Researcher: How does a nanobody hold on to a site made mostly of loops, where greasy proline, leucine and tryptophan side chains lie among charged ones that prefer water? That is the problem posed by this glyoxalase-like domain-containing protein from Streptomyces.

Target: MDAYVRNIVLDCADARQLADFYTQLLGMRVIREDWMVIAKDEDSFPRLAFEEVEGYRPPLWPDLDRTYPQQMHICFGVDDSTAAGELALRLGATRLSEAGGSCPVFADPAGHPFCLCGPGE

Starting nanobody: EVQLVESGGGVVQPGGSLRLSCAASGFISSLEAVYWYRQAAGIERELIASIKSDGTTNYVDSVKGRFTISRDNSENTMYLQMNSLRAEDTGLYYCAAADISGGIFTAYWGQGTLVTVSS

This is the structural model for those sequences.
Amino acid sequence: MDAYVRNIVLDCADARQLADFYTQLLGMRVIREDWMVIAKDEDSFPRLAFEEVEGYRPPLWPDLDRTYPQQMHICFGVDDSTAAGELALRLGATRLSEAGGSCPVFADPAGHPFCLCGPGE
Amino acid sequence: EVQLVESGGGVVQPGGSLRLSCAASGFISSLEAVYWYRQAAGIERELIASIKSDGTTNYVDSVKGRFTISRDNSENTMYLQMNSLRAEDTGLYYCAAADISGGIFTAYWGQGTLVTVSS
Repeated sequence: MDAYVRNIVLDCADARQLADFYTQLLGMRVIREDWMVIAKDEDSFPRLAFEEVEGYRPPLWPDLDRTYPQQMHICFGVDDSTAAGELALRLGATRLSEAGGSCPVFADPAGHPFCLCGPGE
Repeated sequence: EVQLVESGGGVVQPGGSLRLSCAASGFISSLEAVYWYRQAAGIERELIASIKSDGTTNYVDSVKGRFTISRDNSENTMYLQMNSLRAEDTGLYYCAAADISGGIFTAYWGQGTLVTVSS
């Protein structure tokens, strides 16, 4: 038996909107539109997929009472974390972390946390 | 769509009190949470207090027992009551809010109001 990570699926209210955010941020393209999937190309894995959930409710950031704690986040490797972070903000992300000794952390428009890590991070 | 404007900052002696206001333009009742941040010179912006739509409040340890956050949906205004002020409370105080309606996470920021605690 051989297995691999095929898709990382992000729940959201609007799959097209979230896909547009990530295609622009990561330089990816839409592979499949009827169940929204993006990747660098058709031979690339893992892919990002976006599933519309009725009544979708984003995580709240910040959340001092921790009623909705973080479960997962994706770390994206990028050539330049500063430039990628500026682009993420222009595309509608919200910064979650202060500048410091770790990769900067953001929330996408659906509220999912992700990191932008430069070389050597 | 939502704009936040802080007021009530000023100069106060140690041990004194100030009440900051944050007026919202738009529908404050749709905001999931409202926050107060502060930023001292040369330091990163610090989240100090939050109040959620269900009335749940939270504070960082440095302000617990001295500061009280509240909101008045009928007046579209949020407040920070600051008592027993100390020199280290000096800084810019920002109102911020989070909206999650329609399944989209959006953050709003005010411009800040200056609080100076000095004799």

Modeller: All three of the binder's CDR loops meet the target loop running from R57 to D65, and CDR3 also reaches nearby strands. Every structure and every effect on binding here is a computational estimate, not a measurement. Residues are the binder's unless we assign them to the target, and each mutant is compared with the working design, the best so far.

Researcher: Take E32Y+N58K+F105M. E32 forms a salt bridge with target R57, N58 touches target L64 and D65, and F105 lies against target W61, T94, A107 and G111. Does the binder become less sticky?

Modeller: Yes, much less, by prediction. No reliable binding pose emerges. Losing the salt bridge or the aromatic ring could matter, but the three effects cannot be separated.

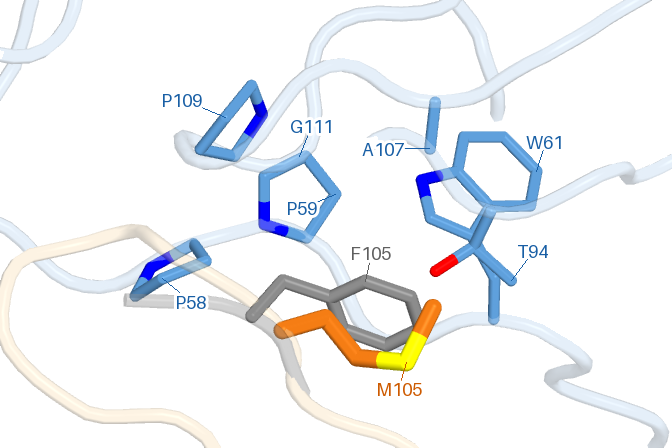
F105M is overlaid on the working design's pose near target W61, T94 and P109, with the old side chain gray, the new one orange and target residues blue. Each close-up shows one of several predicted models, with close polar atoms joined by dashes; the text follows the consensus of the predictions, so the two can differ.

Researcher: I100, in CDR3, rests on target R57 and P58. Is binding lower or higher after I100L?

Modeller: Far lower, as computed. The mutant cannot be placed with confidence, so contacts do not explain why moving a methyl branch costs so much in this sequence.

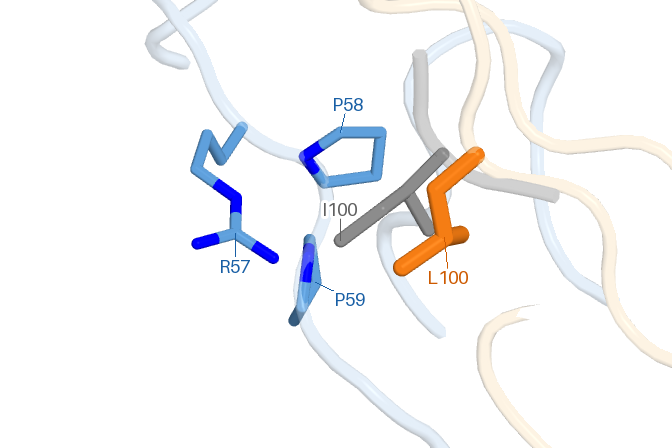
I100L is shown beside target R57, P58 and P59.

Researcher: F105R replaces the CDR3 ring lying against target W61 and T94. Does it improve complementarity?

Modeller: No, predicted binding worsens sharply, with no dependable pose. This largely nonpolar patch probably offers little compensation for burying a charge.

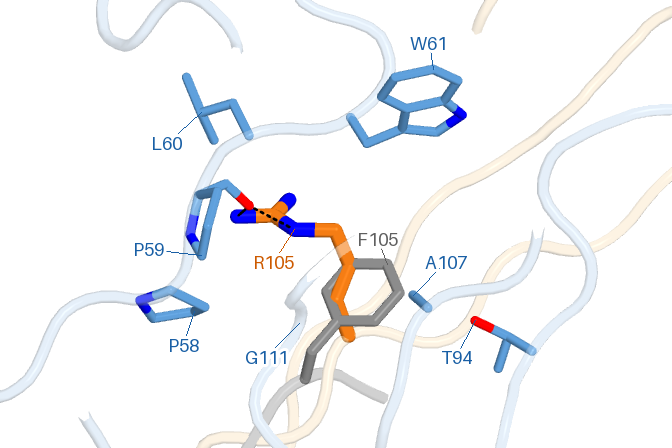
F105R is shown among target W61, T94, A107 and G111.

Researcher: N58, in CDR2, meets target L64 and D65. True or false: the N58Y mutant and the working design bind about equally?

Modeller: False; the mutant is predicted to bind worse. Its placement is uncertain, but a bulky ring may suit this part of the target loop less than a small amide does.

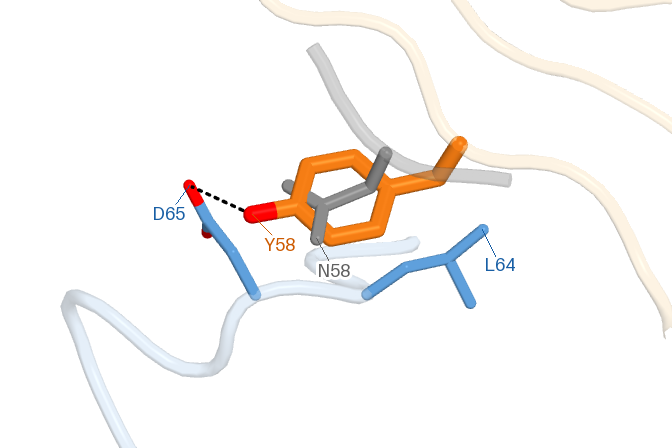
N58Y is shown next to target L64 and D65.

Researcher: Might N58D, at that same contact, be expected to bind more poorly?

Modeller: Yes, far poorer binding is expected. There is no trustworthy pose, but aspartate is nearly asparagine's shape, which suggests repulsion from target D65 or the loss of a hydrogen bond donor.

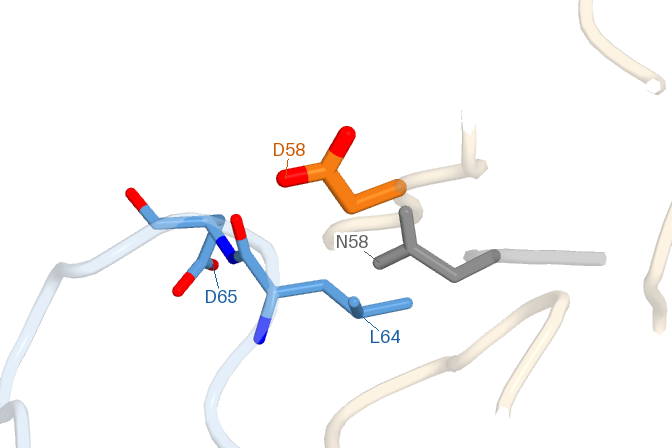
N58D is shown next to target L64 and D65.

Researcher: In CDR3, I104 grazes target Q17, P58 and P109, while F105 sits against target W61. Could I104F+F105Y cost the binder some grip?

Modeller: No, the modelled grip tightens, and this becomes the working design. F104 settles against target D14 and Q17. Y105 keeps the ring contacts and the backbone-to-backbone hydrogen bond with target P109, and adds a hydrogen bond to the backbone of target W61. The broader packing, the new hydroxyl or both may be responsible.

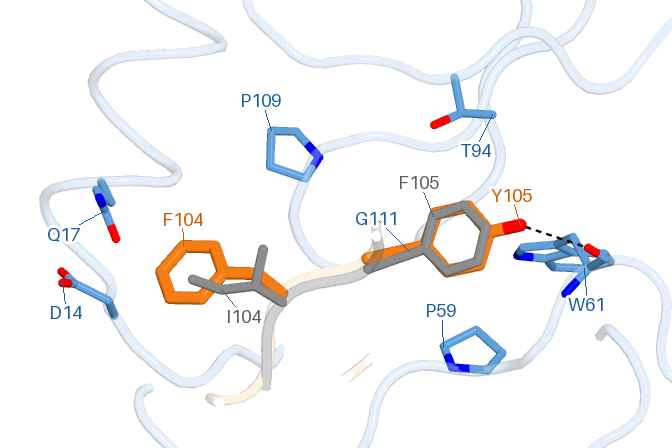
I104F+F105Y is shown with target D14, Q17, W61 and P109.

Researcher: E32 pairs with target R57, G102 in CDR3 brushes target A13, and Y105 bonds to target W61. With E32A+G102I+Y105I, is the binder less sticky?

Modeller: Yes, it is predicted to be far less sticky, and its pose is unresolved. A charge, a ring and a flexible glycine disappear together, and any of them could matter.

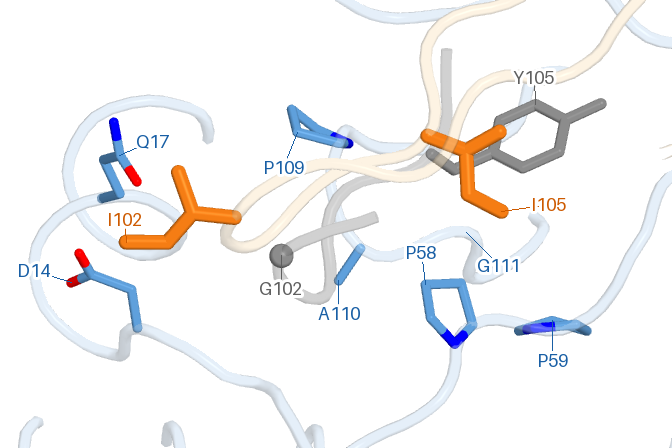
G102I and Y105I are overlaid on the working design's pose near target D14, Q17, P58 and P109.

Researcher: The binder's A107, in CDR3, only just reaches target T94. Is binding lower or higher after A107M?

Modeller: Higher, by prediction, so M107 joins the working design. It now rests against target T94, on a strand. The longer, flexible side chain probably fills space that alanine leaves empty.

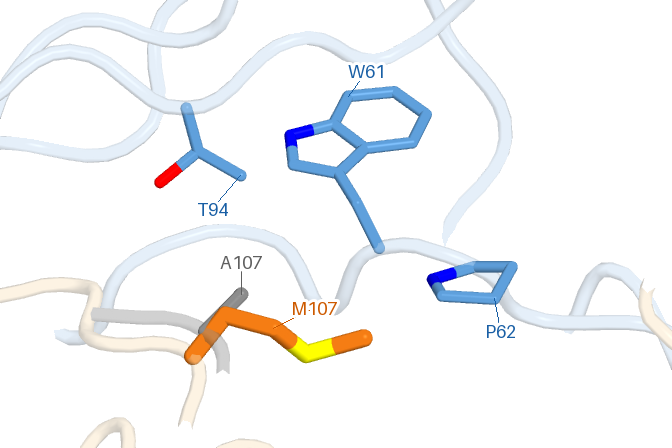
Binder A107M is shown with target W61, P62 and T94.

Researcher: I100 contacts target R57 and P58, and Y105 occupies the patch around target W61. Does I100F+Y105R improve complementarity?

Modeller: No, computed binding is much worse, with no convincing pose. Arginine at 105 already fares badly alone, making it a plausible cause, while the effect of F100 stays unknown.

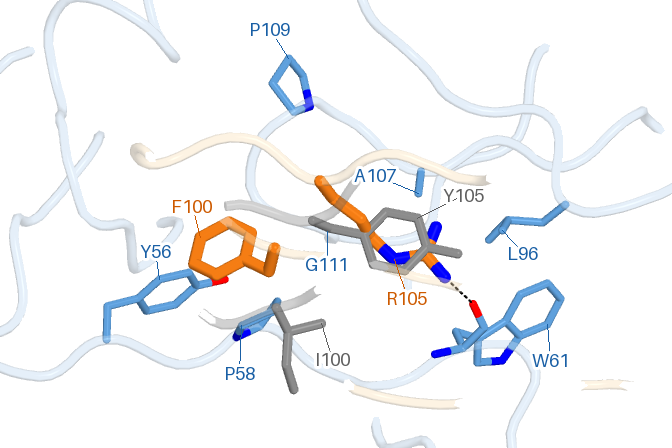
I100F+Y105R is shown near target Y56, P58, W61 and P109.

Researcher: Consider V34L+S50M+I100L. V34, in CDR1, has no steady target contact, S50 in CDR2 skims target L64, and I100 lies on target R57 and P58. True or false: binding stays about equal?

Modeller: False; the mutant is predicted to bind better, and all three mutations carry forward. M50 presses against target D63 and L64, L100 touches target P58 and L60, and L34 still makes no lasting contact. Since I100L alone fares very badly in the starting sequence, its effect seems to depend on its surroundings. The added packing by M50 may help, but no single mutation can take the credit.

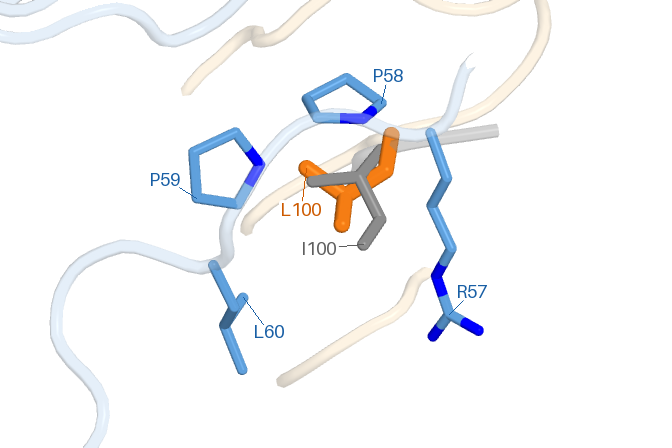
I100L is shown with target R57, P58, P59 and L60.

Researcher: Within CDR2, M50 lies on target D63 and L64, while T56 and Y59 lightly touch target D65 and L64, respectively. Might M50R+T56N+Y59W bind more poorly?

Modeller: Yes, much poorer binding is expected. R50 gains a salt bridge to target D65, N56 remains marginal, and W59 has no steady contact. Meanwhile K52 loses its bridges to target D63 and D65, and Y35 its hydrogen bond to the backbone of target P62. Arginine may be competing for a partner that lysine already serves.

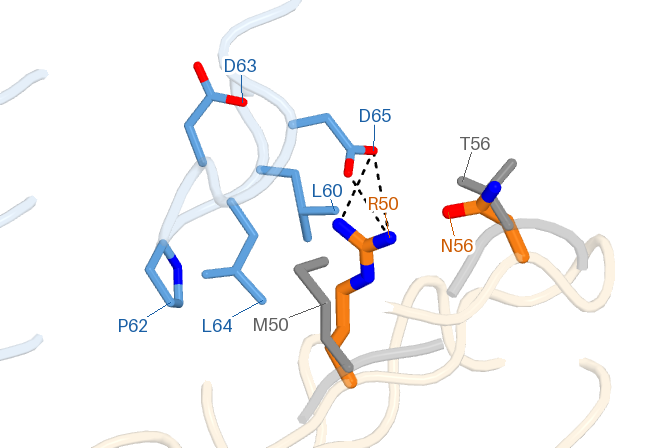
M50R and T56N are shown beside target D63, L64 and D65.

Researcher: A33, in CDR1, touches target L60. K52 bridges to target D63 and D65 and hydrogen-bonds to target T67. A98, in CDR3, grazes target L60 and W61. Could A33L+K52Y+A98Y cost some grip?

Modeller: Yes, the predicted grip loosens greatly, and no pose is well supported. Tyrosine cannot replace lysine's charge, and enlarging both alanines may crowd the target loop.

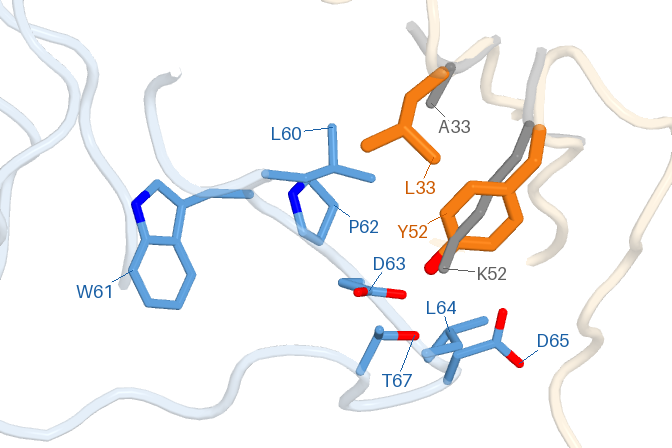
A33L and K52Y are overlaid on the working design's pose near target L60, D63, D65 and T67.

Researcher: T56 is barely in reach of target D65, and Y105 hydrogen-bonds to target W61 and P109. With T56R+Y105W, does the binder become less sticky?

Modeller: Yes, far less in the model. R56 gains a salt bridge with target D65, and W105 extends to target L96, but both hydrogen bonds at 105 vanish and F104 leaves target D14. The larger ring may push CDR3 out of position, though its effect is not isolated.

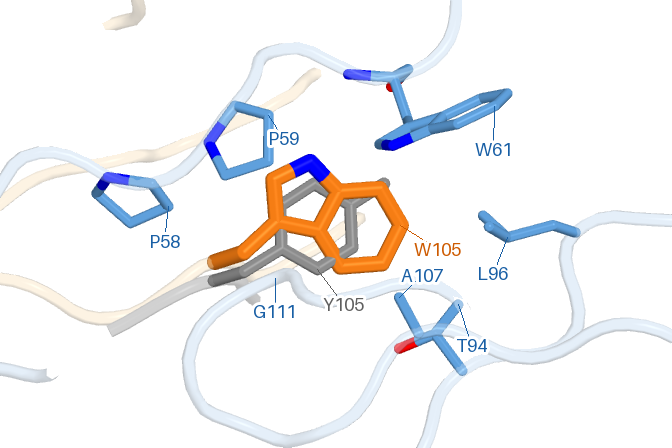
Y105W is shown among target P58, W61, T94 and L96.

Researcher: In CDR1, E32 pairs with target R57, and Y35 hydrogen-bonds to the backbone of target W61 and P62. Is binding lower or higher after E32Q+Y35K?

Modeller: Much lower, by prediction, with no reliable arrangement to inspect. Glutamine lacks the charge for a salt bridge, and lysine probably cannot reproduce tyrosine's bonding geometry. Either might explain it.

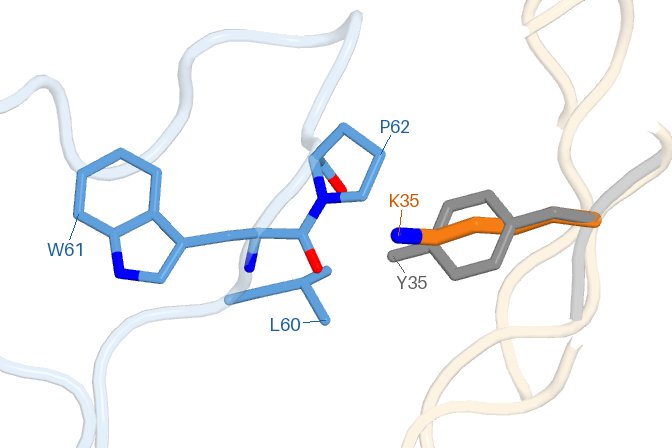
Y35K is overlaid on the working design's pose beside target L60, W61 and P62.

Researcher: Y59 skims target L64, L100 rests on target P58 and L60, and G103 in CDR3 brushes target A13, Y56, P58, P109 and A110. Does Y59I+L100M+G103W improve complementarity?

Modeller: No, modelled binding falls steeply, and the pose is uncertain. With so many neighbours, position 103 may lack room for tryptophan, although the other mutations could contribute.

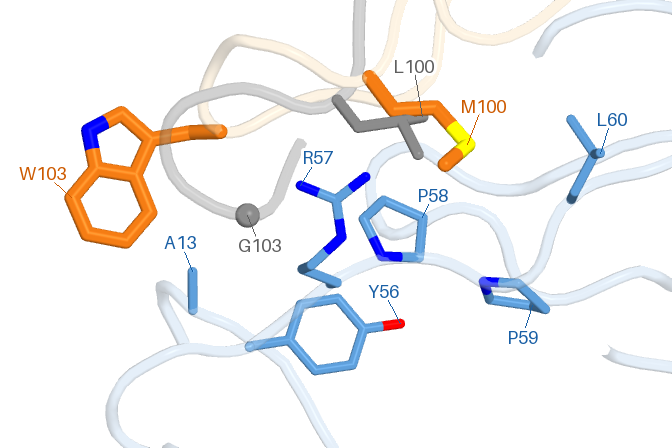
L100M and G103W are shown near target A13, Y56, P58 and L60.

Researcher: Y105E replaces the ring against target W61, T94, A107 and G111. True or false: this mutant and the working design bind about equally?

Modeller: False; the mutant is computed to bind far worse and cannot be reliably positioned. Glutamate presumably gives up the ring's packing and brings a charge that is costly to strip of water.

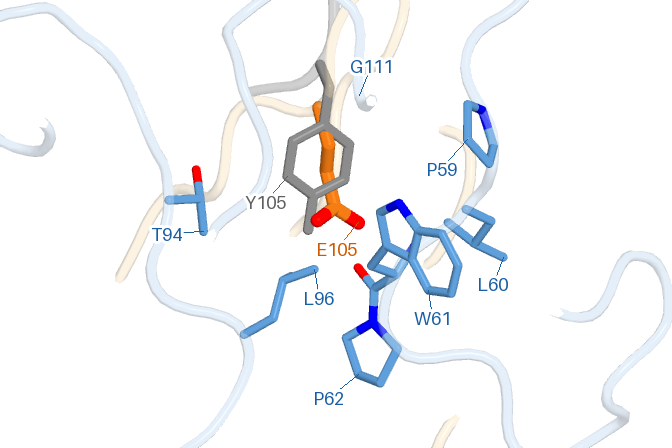
Y105E is overlaid on the working design's pose near target W61, T94 and G111.

Researcher: Might Y105M, in that same patch, be expected to bind more poorly?

Modeller: Yes, much poorer binding is expected. M105 still touches target W61 and T94 and keeps the backbone bond to target P109. It loses the hydrogen bond to target W61 and the contacts with target A107 and G111, while F104 trades target D14 for P109. Being nonpolar is apparently not enough here.

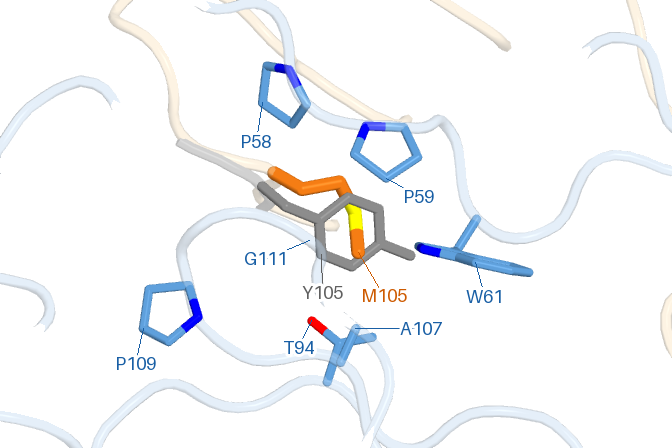
Y105M is shown with target W61, T94, A107, P109 and G111.

Researcher: G103 lies lightly against target P58 and its neighbours, and Y105 packs against and bonds to target W61. Could G103N+Y105D cost some grip?

Modeller: Yes, the predicted grip is far looser, with no clear pose. Aspartate probably shares glutamate's difficulty at 105, and asparagine may add crowding at 103.

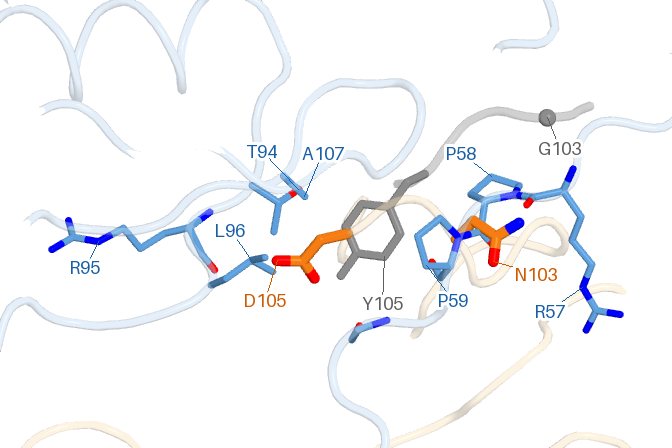
G103N+Y105D is overlaid on the working design's pose near target P58, W61 and T94.

Researcher: Which design comes out best overall?

Modeller: The one carrying V34L+S50M+I100L+I104F+F105Y+A107M. It is predicted to bind far better than the start, and its interface is modelled with confidence.

Final nanobody: EVQLVESGGGVVQPGGSLRLSCAASGFISSLEALYWYRQAAGIERELIAMIKSDGTTNYVDSVKGRFTISRDNSENTMYLQMNSLRAEDTGLYYCAAADLSGGFYTMYWGQGTLVTVSS

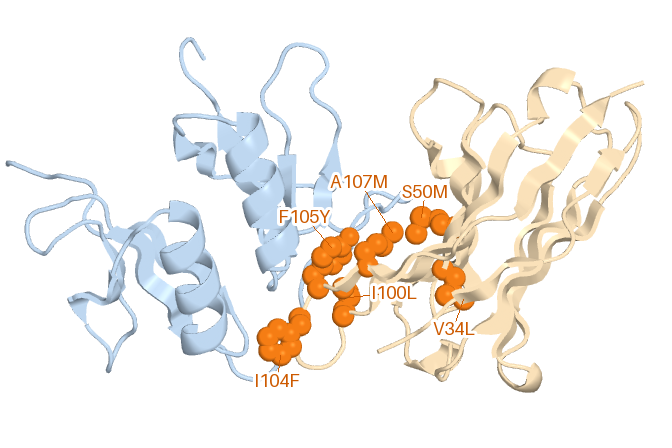
The whole final complex is shown with the target pale blue, the binder pale orange and the side chains that differ from the start as orange spheres.

Researcher: What does this target want from a binder?

Modeller: The predictions favor tyrosine at 105, where a ring covers the patch around target W61 and a hydroxyl can reach its backbone. They favor nonpolar packing around it: methionine at 107 against target T94 and, on evidence from combined mutations, F104 against target D14 and Q17, M50 against target D63 and L64, and L100 against target P58 and L60. That leucine seems to depend on context.

They also favor keeping the polar partners of the target loop: acidic E32 for target R57, basic K52 for target D63 and D65, Y35 for the backbone, and a small neutral amide at 58. They disfavor charge or methionine at 105, and aspartate or tyrosine at 58. With less certainty, since the mutations come in groups, they disfavor tryptophan at 105, bulk in place of A33, A98, G102 or G103, and new salt bridges gained while existing bonds are lost.